Side-chain changes in a minibinder against Immunity protein 51

The target is Immunity protein 51 from Streptomycetaceae. Its binding site centres on strands bearing aromatic and other uncharged side chains, bordered by loops, a stretch of helix and many acidic residues.

Target sequence: MSDPSALAPFHLDETGEPEPSYCLYLFDGDMEQVADVFEEHNAESHGHGWEGLAESLVSSRMPGRADKLHFGSEAGTFVVSSSDLEALTDLAVLLHSAFHNRELLSRYILTADPRFLDR

Starting minibinder, 91 residues: MEIKYFNNKLTEEQKKEIEEIAKEIEKKYVKLLEELYRRPGLGKPFTLFKKDGKIVESVPKLDEKRGSLYAFNIVRKNGKLLYMFALTFKL

All structures and binding outcomes here are computed, not measured. Each round changes the parent, meaning the best binder so far.

Problem 1. Binder phenylalanine 6, in a loop, touches target Val79, and strand methionine 84 touches target Thr15, Cys23 and Tyr25. Would changing phenylalanine 6 to tyrosine and methionine 84 to isoleucine disrupt binding?

Solution. No, the pair is predicted to enhance binding and is carried forward. Tyr6 keeps target Val79 and hydrogen bonds to the backbone of target Gly72, while Ile84 gives up target Tyr25. The added hydroxyl may explain the gain, but neither change is tested alone.

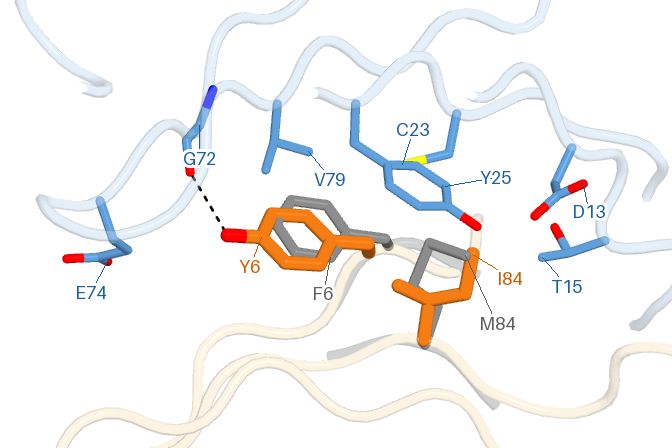
Phenylalanine 6 to tyrosine and methionine 84 to isoleucine, with old side chains gray, new ones orange and target residues, including Cys23, Gly72 and Val79, blue. Dashes in these pictures mark polar contacts in a single prediction; the discussion ignores those that don't recur across predictions.

Problem 2. On the binder's strands, asparagine 73 has no lasting target contact and alanine 86 grazes target Glu74. Does changing asparagine 73 to histidine and alanine 86 to lysine make the variant bind less well than the parent?

Solution. Yes, far less well in the prediction. Lys86 forms a salt bridge with target Glu74, but binder Tyr70 loses target Gly76 and Thr77. The new charge pair may come at the cost of the neighbouring fit.

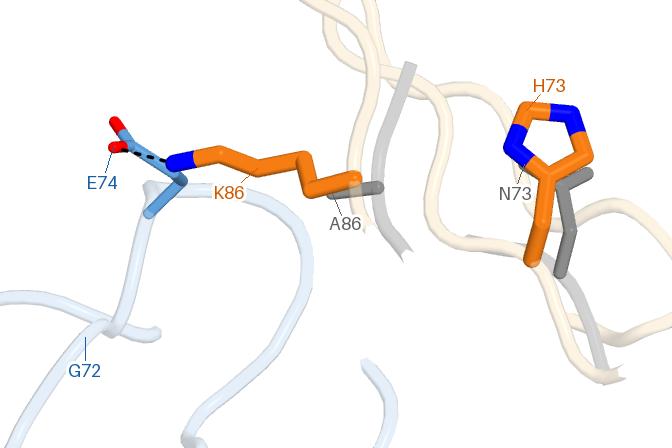
Alanine 86 to lysine and asparagine 73 to histidine, with target Gly72 and Glu74.

Problem 3. Binder lysine 4 pairs with target Glu74, tyrosine 6 meets target Gly72 and Val79, and glycine 43 shares a backbone hydrogen bond with target Gly29. Is stronger binding predicted on changing lysine 4 to threonine, tyrosine 6 to methionine and glycine 43 to tryptophan?

Solution. No, it appears far weaker, and no reliable bound arrangement emerges. Removing a charge, a hydroxyl and a flexible loop glycine together plausibly undoes several anchors.

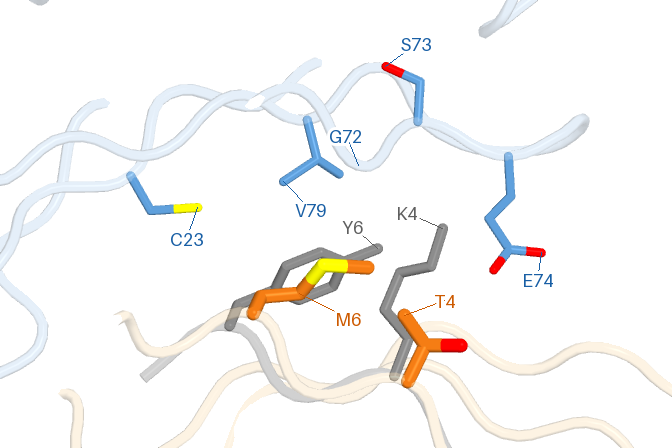
Tyrosine 6 to methionine and lysine 4 to threonine, with target Gly72, Glu74 and Val79.

Problem 4. Binder asparagine 7 touches target Thr15, valine 59 touches target Phe27, and phenylalanine 72 lies against target Tyr25, Phe27, Thr77 and Val79. Would changing asparagine 7 to arginine, valine 59 to leucine and phenylalanine 72 to tyrosine disrupt binding?

Solution. Yes, predicted binding is severely disrupted, and the binder cannot be placed with confidence. A hydroxyl may suit that largely nonpolar patch poorly, though any of the three changes could be responsible.

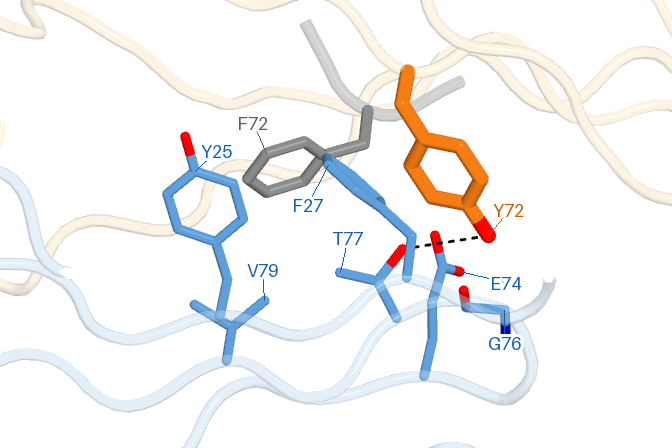
Phenylalanine 72 to tyrosine, with target Tyr25, Phe27, Thr77 and Val79.

Problem 5. Binder loop leucine 42 brushes target Gly29, while strand tyrosine 70 rests on target Glu74 and Gly76 and hydrogen bonds to target Thr77. Does changing leucine 42 to glutamine and tyrosine 70 to threonine make the variant bind less well?

Solution. Yes, it is modelled to bind less well. Gln42 remains marginal, and Thr70 reaches only target Glu74. Threonine probably cannot cover the surface the ring does, and contacts gained elsewhere do not compensate.

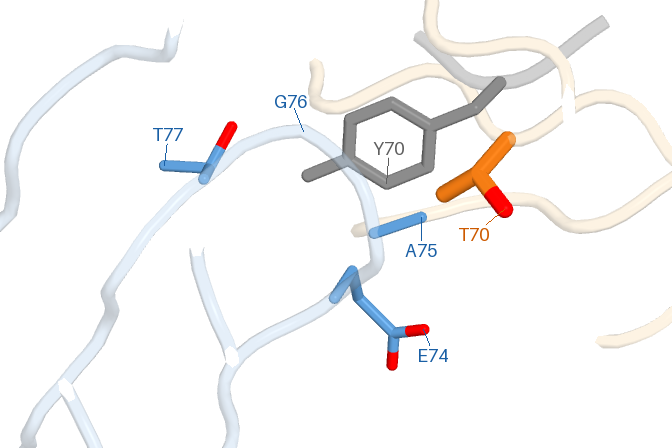
Tyrosine 70 to threonine, with target Glu74, Gly76 and Thr77.

Problem 6. Binder leucine 81, on a strand, lies against target Asp13 and Thr15. Is the leucine 81 to threonine variant predicted to bind more strongly?

Solution. Yes, it appears to, and it becomes the parent. Thr81 keeps both contacts and adds a hydrogen bond to target Asp13. A hydroxyl likely suits this carboxylate better than a hydrocarbon does.

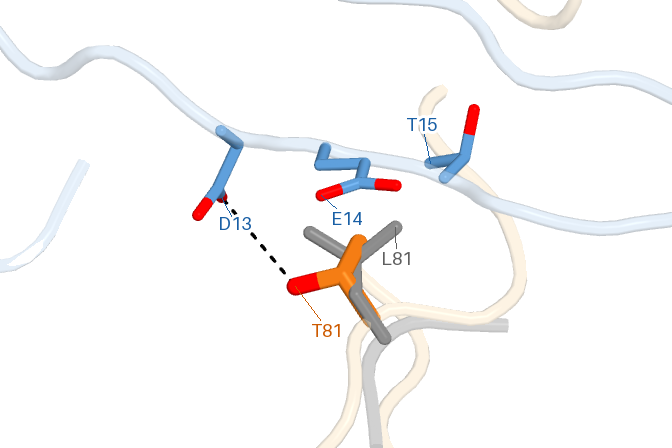
Leucine 81 to threonine, with target Asp13 and Thr15.

Problem 7. Binder valine 59 touches target Phe27, lysine 61 pairs with target Asp28 and bonds to the backbone of target Ala75, and threonine 81 meets target Asp13 and Thr15. Would changing valine 59 to methionine, lysine 61 to histidine and threonine 81 to serine disrupt binding?

Solution. No, computed binding improves, and all three strand changes are kept. Met59 stays on target Phe27, His61 lies against target Gly76, and Ser81 retains the bond to target Asp13. The contacts do not explain the gain, which comes despite a lost salt bridge.

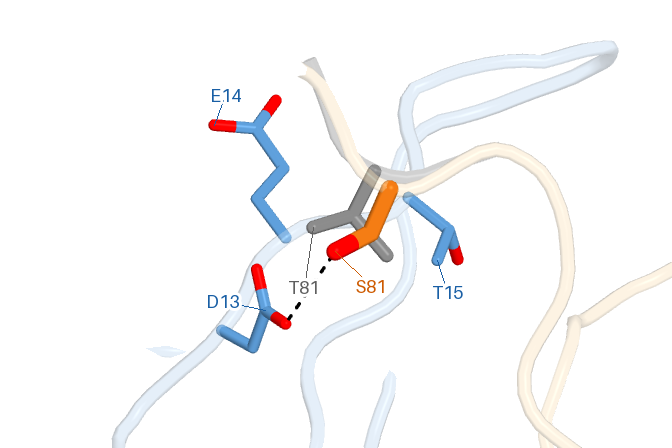
Threonine 81 to serine, with target Asp13 and Thr15.

Problem 8. Binder loop lysine 9 forms a salt bridge with target Glu19, and strand phenylalanine 72 covers target Tyr25, Phe27, Thr77 and Val79. Does changing lysine 9 to phenylalanine and phenylalanine 72 to tyrosine make the variant bind less well?

Solution. Yes, predicted binding falls sharply. Tyr72 keeps the same neighbours, but Phe9 trades the salt bridge for contact with target Pro18, and binder Gly43 loses its bond to target Gly29. The missing charge, the added hydroxyl or both may be at fault.

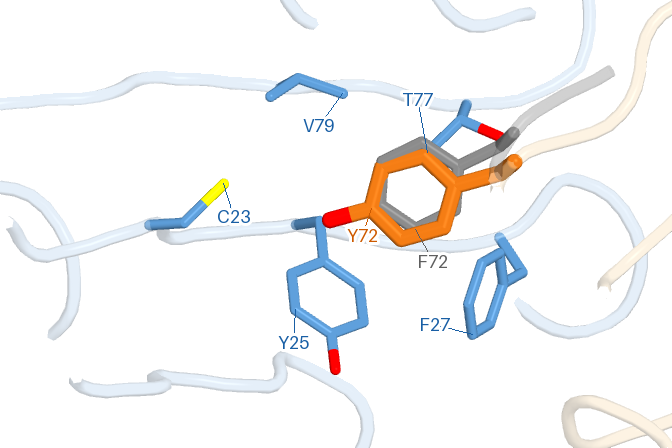
Phenylalanine 72 to tyrosine, with target Cys23, Tyr25, Phe27, Thr77 and Val79.

Problem 9. Binder alanine 86 only just reaches target Glu74. Is stronger binding predicted for alanine 86 to lysine alone?

Solution. No, it appears weaker. Lys86 presses against target Glu74 without a salt bridge, and binder Lys4 loses its own bridge there. As in round 2, a long side chain seems to displace existing contacts.

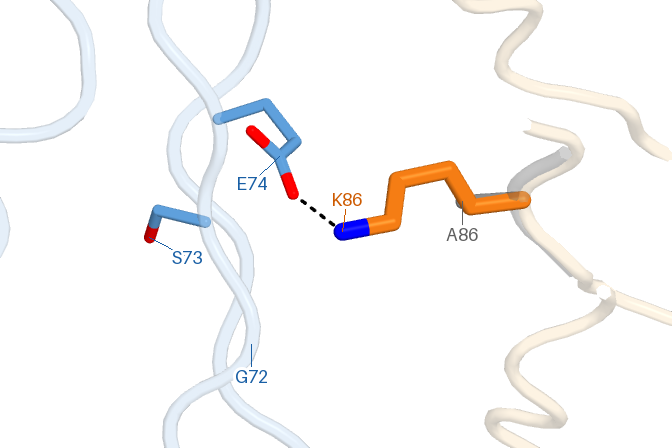
Alanine 86 to lysine, with target Gly72, Ser73 and Glu74.

Problem 10. Binder asparagine 7, in a loop, hydrogen bonds to target Thr15. Would changing asparagine 7 to tyrosine disrupt binding?

Solution. Yes, modelled binding is greatly disrupted. Tyr7 touches target Thr15 and Ser21 without that bond, and backbone bonds from binder Asn8 to target Ser21 and binder Gly43 to target Gly29 disappear. The bulky ring probably shifts how the binder sits.

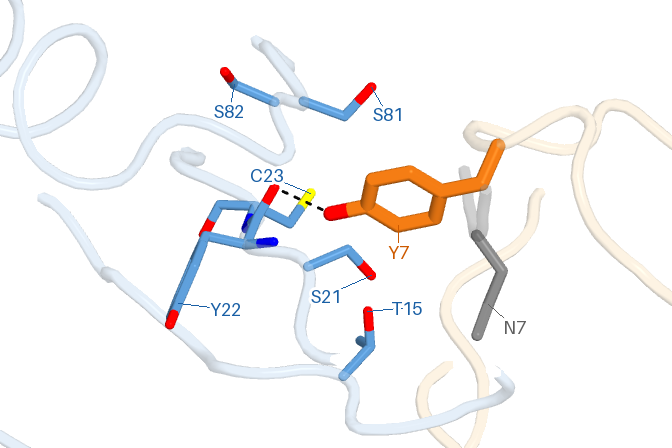
Asparagine 7 to tyrosine, with the old binder laid onto the new pose beside target Thr15 and Ser21.

Problem 11. Binder tyrosine 6 meets target Cys23, Gly72 and Val79, phenylalanine 72 covers the patch around target Tyr25 and Phe27, and leucine 82 skims target Thr15. Does changing tyrosine 6 to isoleucine, phenylalanine 72 to isoleucine and leucine 82 to glutamine make the variant bind less well?

Solution. Yes, far less well by computation. Ile6 keeps target Val79 and gains a backbone bond to target Ser81, but loses its other partners. Ile72 and Gln82 hardly reach the target. Removing both rings likely leaves the interface loosely packed.

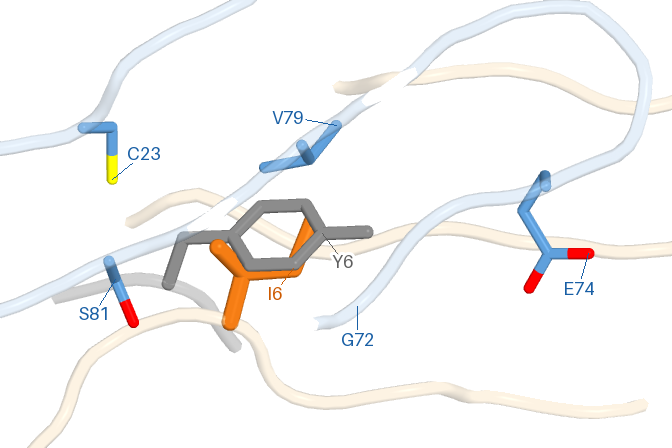
Tyrosine 6 to isoleucine, with target Cys23, Gly72, Val79 and Ser81.

Problem 12. Binder lysine 4 touches target Gly72 and pairs with target Glu74, asparagine 8 meets target Ser21, and leucine 10 has no regular target partner. Is stronger binding predicted on changing lysine 4 to histidine, asparagine 8 to lysine and leucine 10 to isoleucine?

Solution. No, it appears much weaker. Lys8 keeps a backbone bond to target Ser21 and touches target Ser83, while His4 and Ile10 make no lasting contact. The lost salt bridge is a plausible cause, since histidine is shorter and mostly neutral.

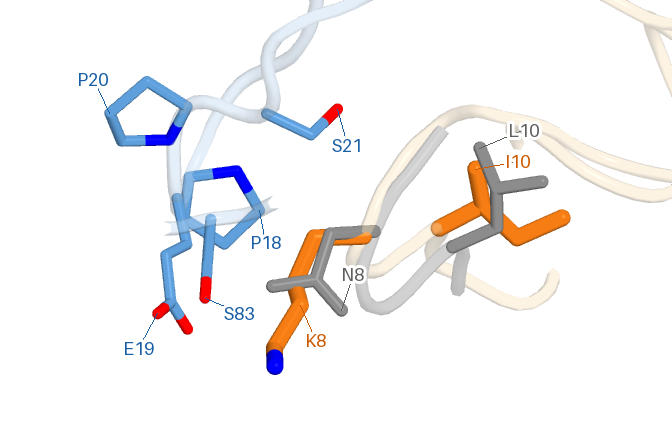
Asparagine 8 to lysine and leucine 10 to isoleucine, with target Glu19, Ser21 and Ser83.

Problem 13. Binder lysine 4 pairs with target Glu74, and phenylalanine 72 spans target Tyr25, Phe27, Thr77 and Val79. Would changing lysine 4 to arginine and phenylalanine 72 to leucine disrupt binding?

Solution. Yes, a large loss is predicted. Arg4 preserves the salt bridge and adds a bond to the backbone of target Gly72, whereas Leu72 loses target Tyr25 and Val79. The missing ring is the likelier cause, although it is not isolated.

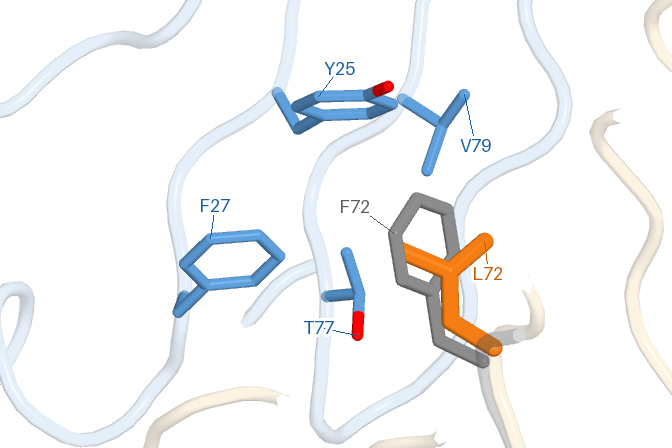
Phenylalanine 72 to leucine, with target Tyr25, Phe27, Thr77 and Val79.

Problem 14. Binder histidine 61 rests on target Gly76. Does the histidine 61 to glutamate variant bind less well than the parent?

Solution. Yes, it is expected to bind far less well. Glu61 brings a negative charge near target Asp28, and contacts elsewhere with target Asp13, Cys23 and Gly29 are lost. Repulsion is the likely reason, and neither lysine nor histidine would incur it.

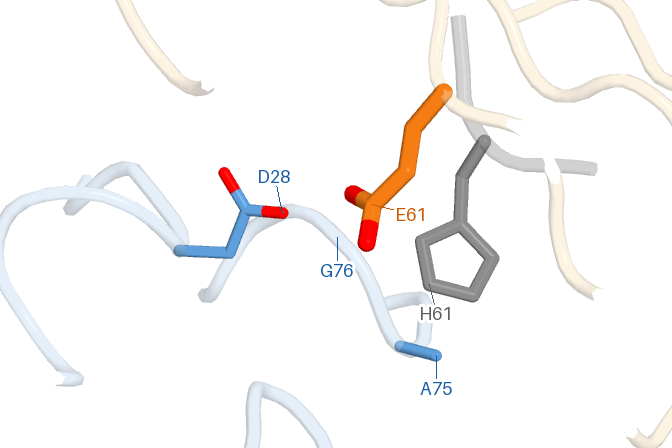
Histidine 61 to glutamate, with target Asp28, Ala75 and Gly76.

Problem 15. Binder threonine 88 sits on a strand without consistent target contact. Is the threonine 88 to asparagine variant predicted to bind more strongly?

Solution. No, it appears to bind far more weakly, and the modelled complex is unreliable. Contacts offer no explanation. Threonine favors strands more than asparagine does, so the binder's own fold may suffer.

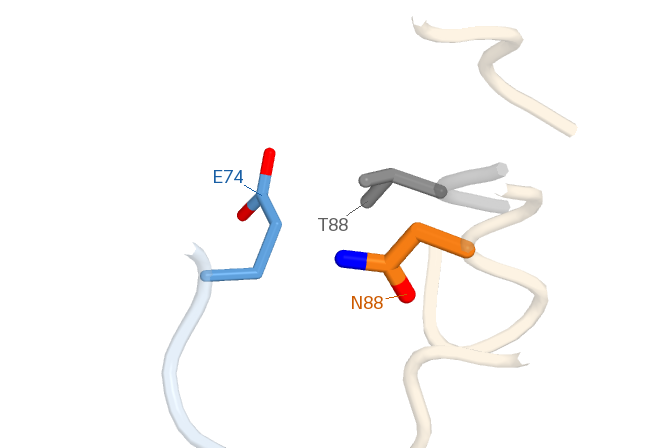
Threonine 88 to asparagine, with target Glu74.

Problem 16. Binder asparagine 7 bonds to target Thr15, and loop proline 45 lies against target Phe27. Would changing asparagine 7 to glutamine and proline 45 to glutamate disrupt binding?

Solution. Yes, predicted binding is reduced. Gln7 keeps the bond and also reaches target Ser21 and the backbone of target Glu17. Glu45 leaves target Phe27, and binder Gly43 loses its backbone bond, suggesting that proline supplies both packing and loop shape.

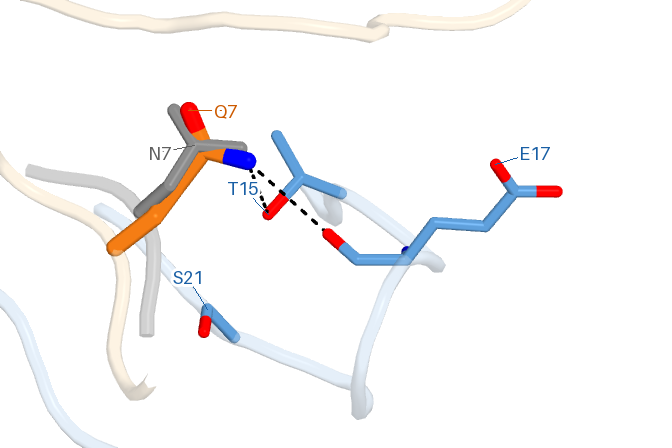
Asparagine 7 to glutamine, with target Thr15, Glu17 and Ser21.

Problem 17. Binder serine 81 hydrogen bonds to target Asp13. Does the serine 81 to alanine variant bind less well than the parent?

Solution. Yes, less well in the model. Ala81 touches target Asp13 without a hydrogen bond, and binder Ile84 loses contact with that residue. A new salt bridge to it from binder Arg76 does not compensate. Together with round 6, this suggests that the hydroxyl matters.

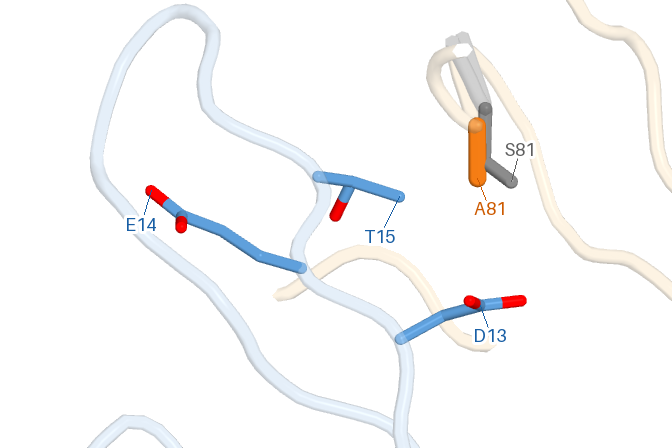
Serine 81 to alanine, with target Asp13 and Thr15.

The best design is the parent from round 7, which carries Tyr6, Met59, His61, Ser81 and Ile84 and is predicted to bind far better than the start, with a confidently modelled interface.

Final sequence: MEIKYYNNKLTEEQKKEIEEIAKEIEKKYVKLLEELYRRPGLGKPFTLFKKDGKIVESMPHLDEKRGSLYAFNIVRKNGKSLYIFALTFKL

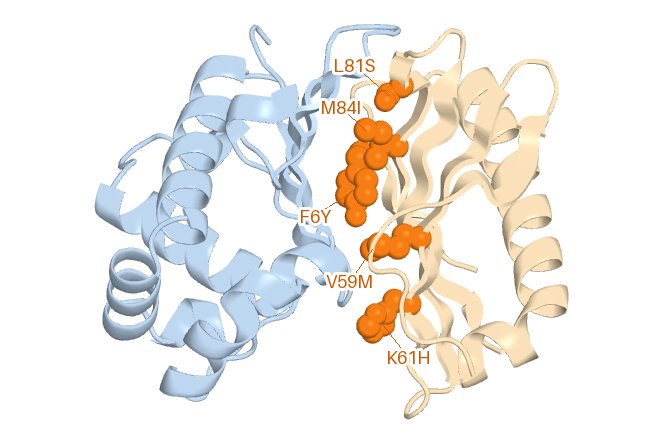
The final complex, with the target pale blue, the binder pale orange and side chains differing from the start as orange spheres.

The predictions favor an aromatic centre: binder Phe72 over target Tyr25, Phe27, Thr77 and Val79, binder Tyr6 bonding to target Gly72, and binder Tyr70 along target Glu74 and Gly76. Binder Pro45, Met59, Ile74 and Ile84 add nonpolar packing. Around this centre, they favor a small hydroxyl side chain at binder position 81 for target Asp13, an amide at 7 for target Thr15, and positive charges at 4 and 9 for target Glu74 and Glu19. Support for the rings and the positive charges comes only from combined changes.

The predictions disfavor an acid at binder position 61, a bulky ring at 7, lysine at 86 and asparagine at 88. Every variant replacing binder Phe72 fares much worse, and several poorer variants lose the backbone bond from binder Gly43 to target Gly29, so both seem worth preserving.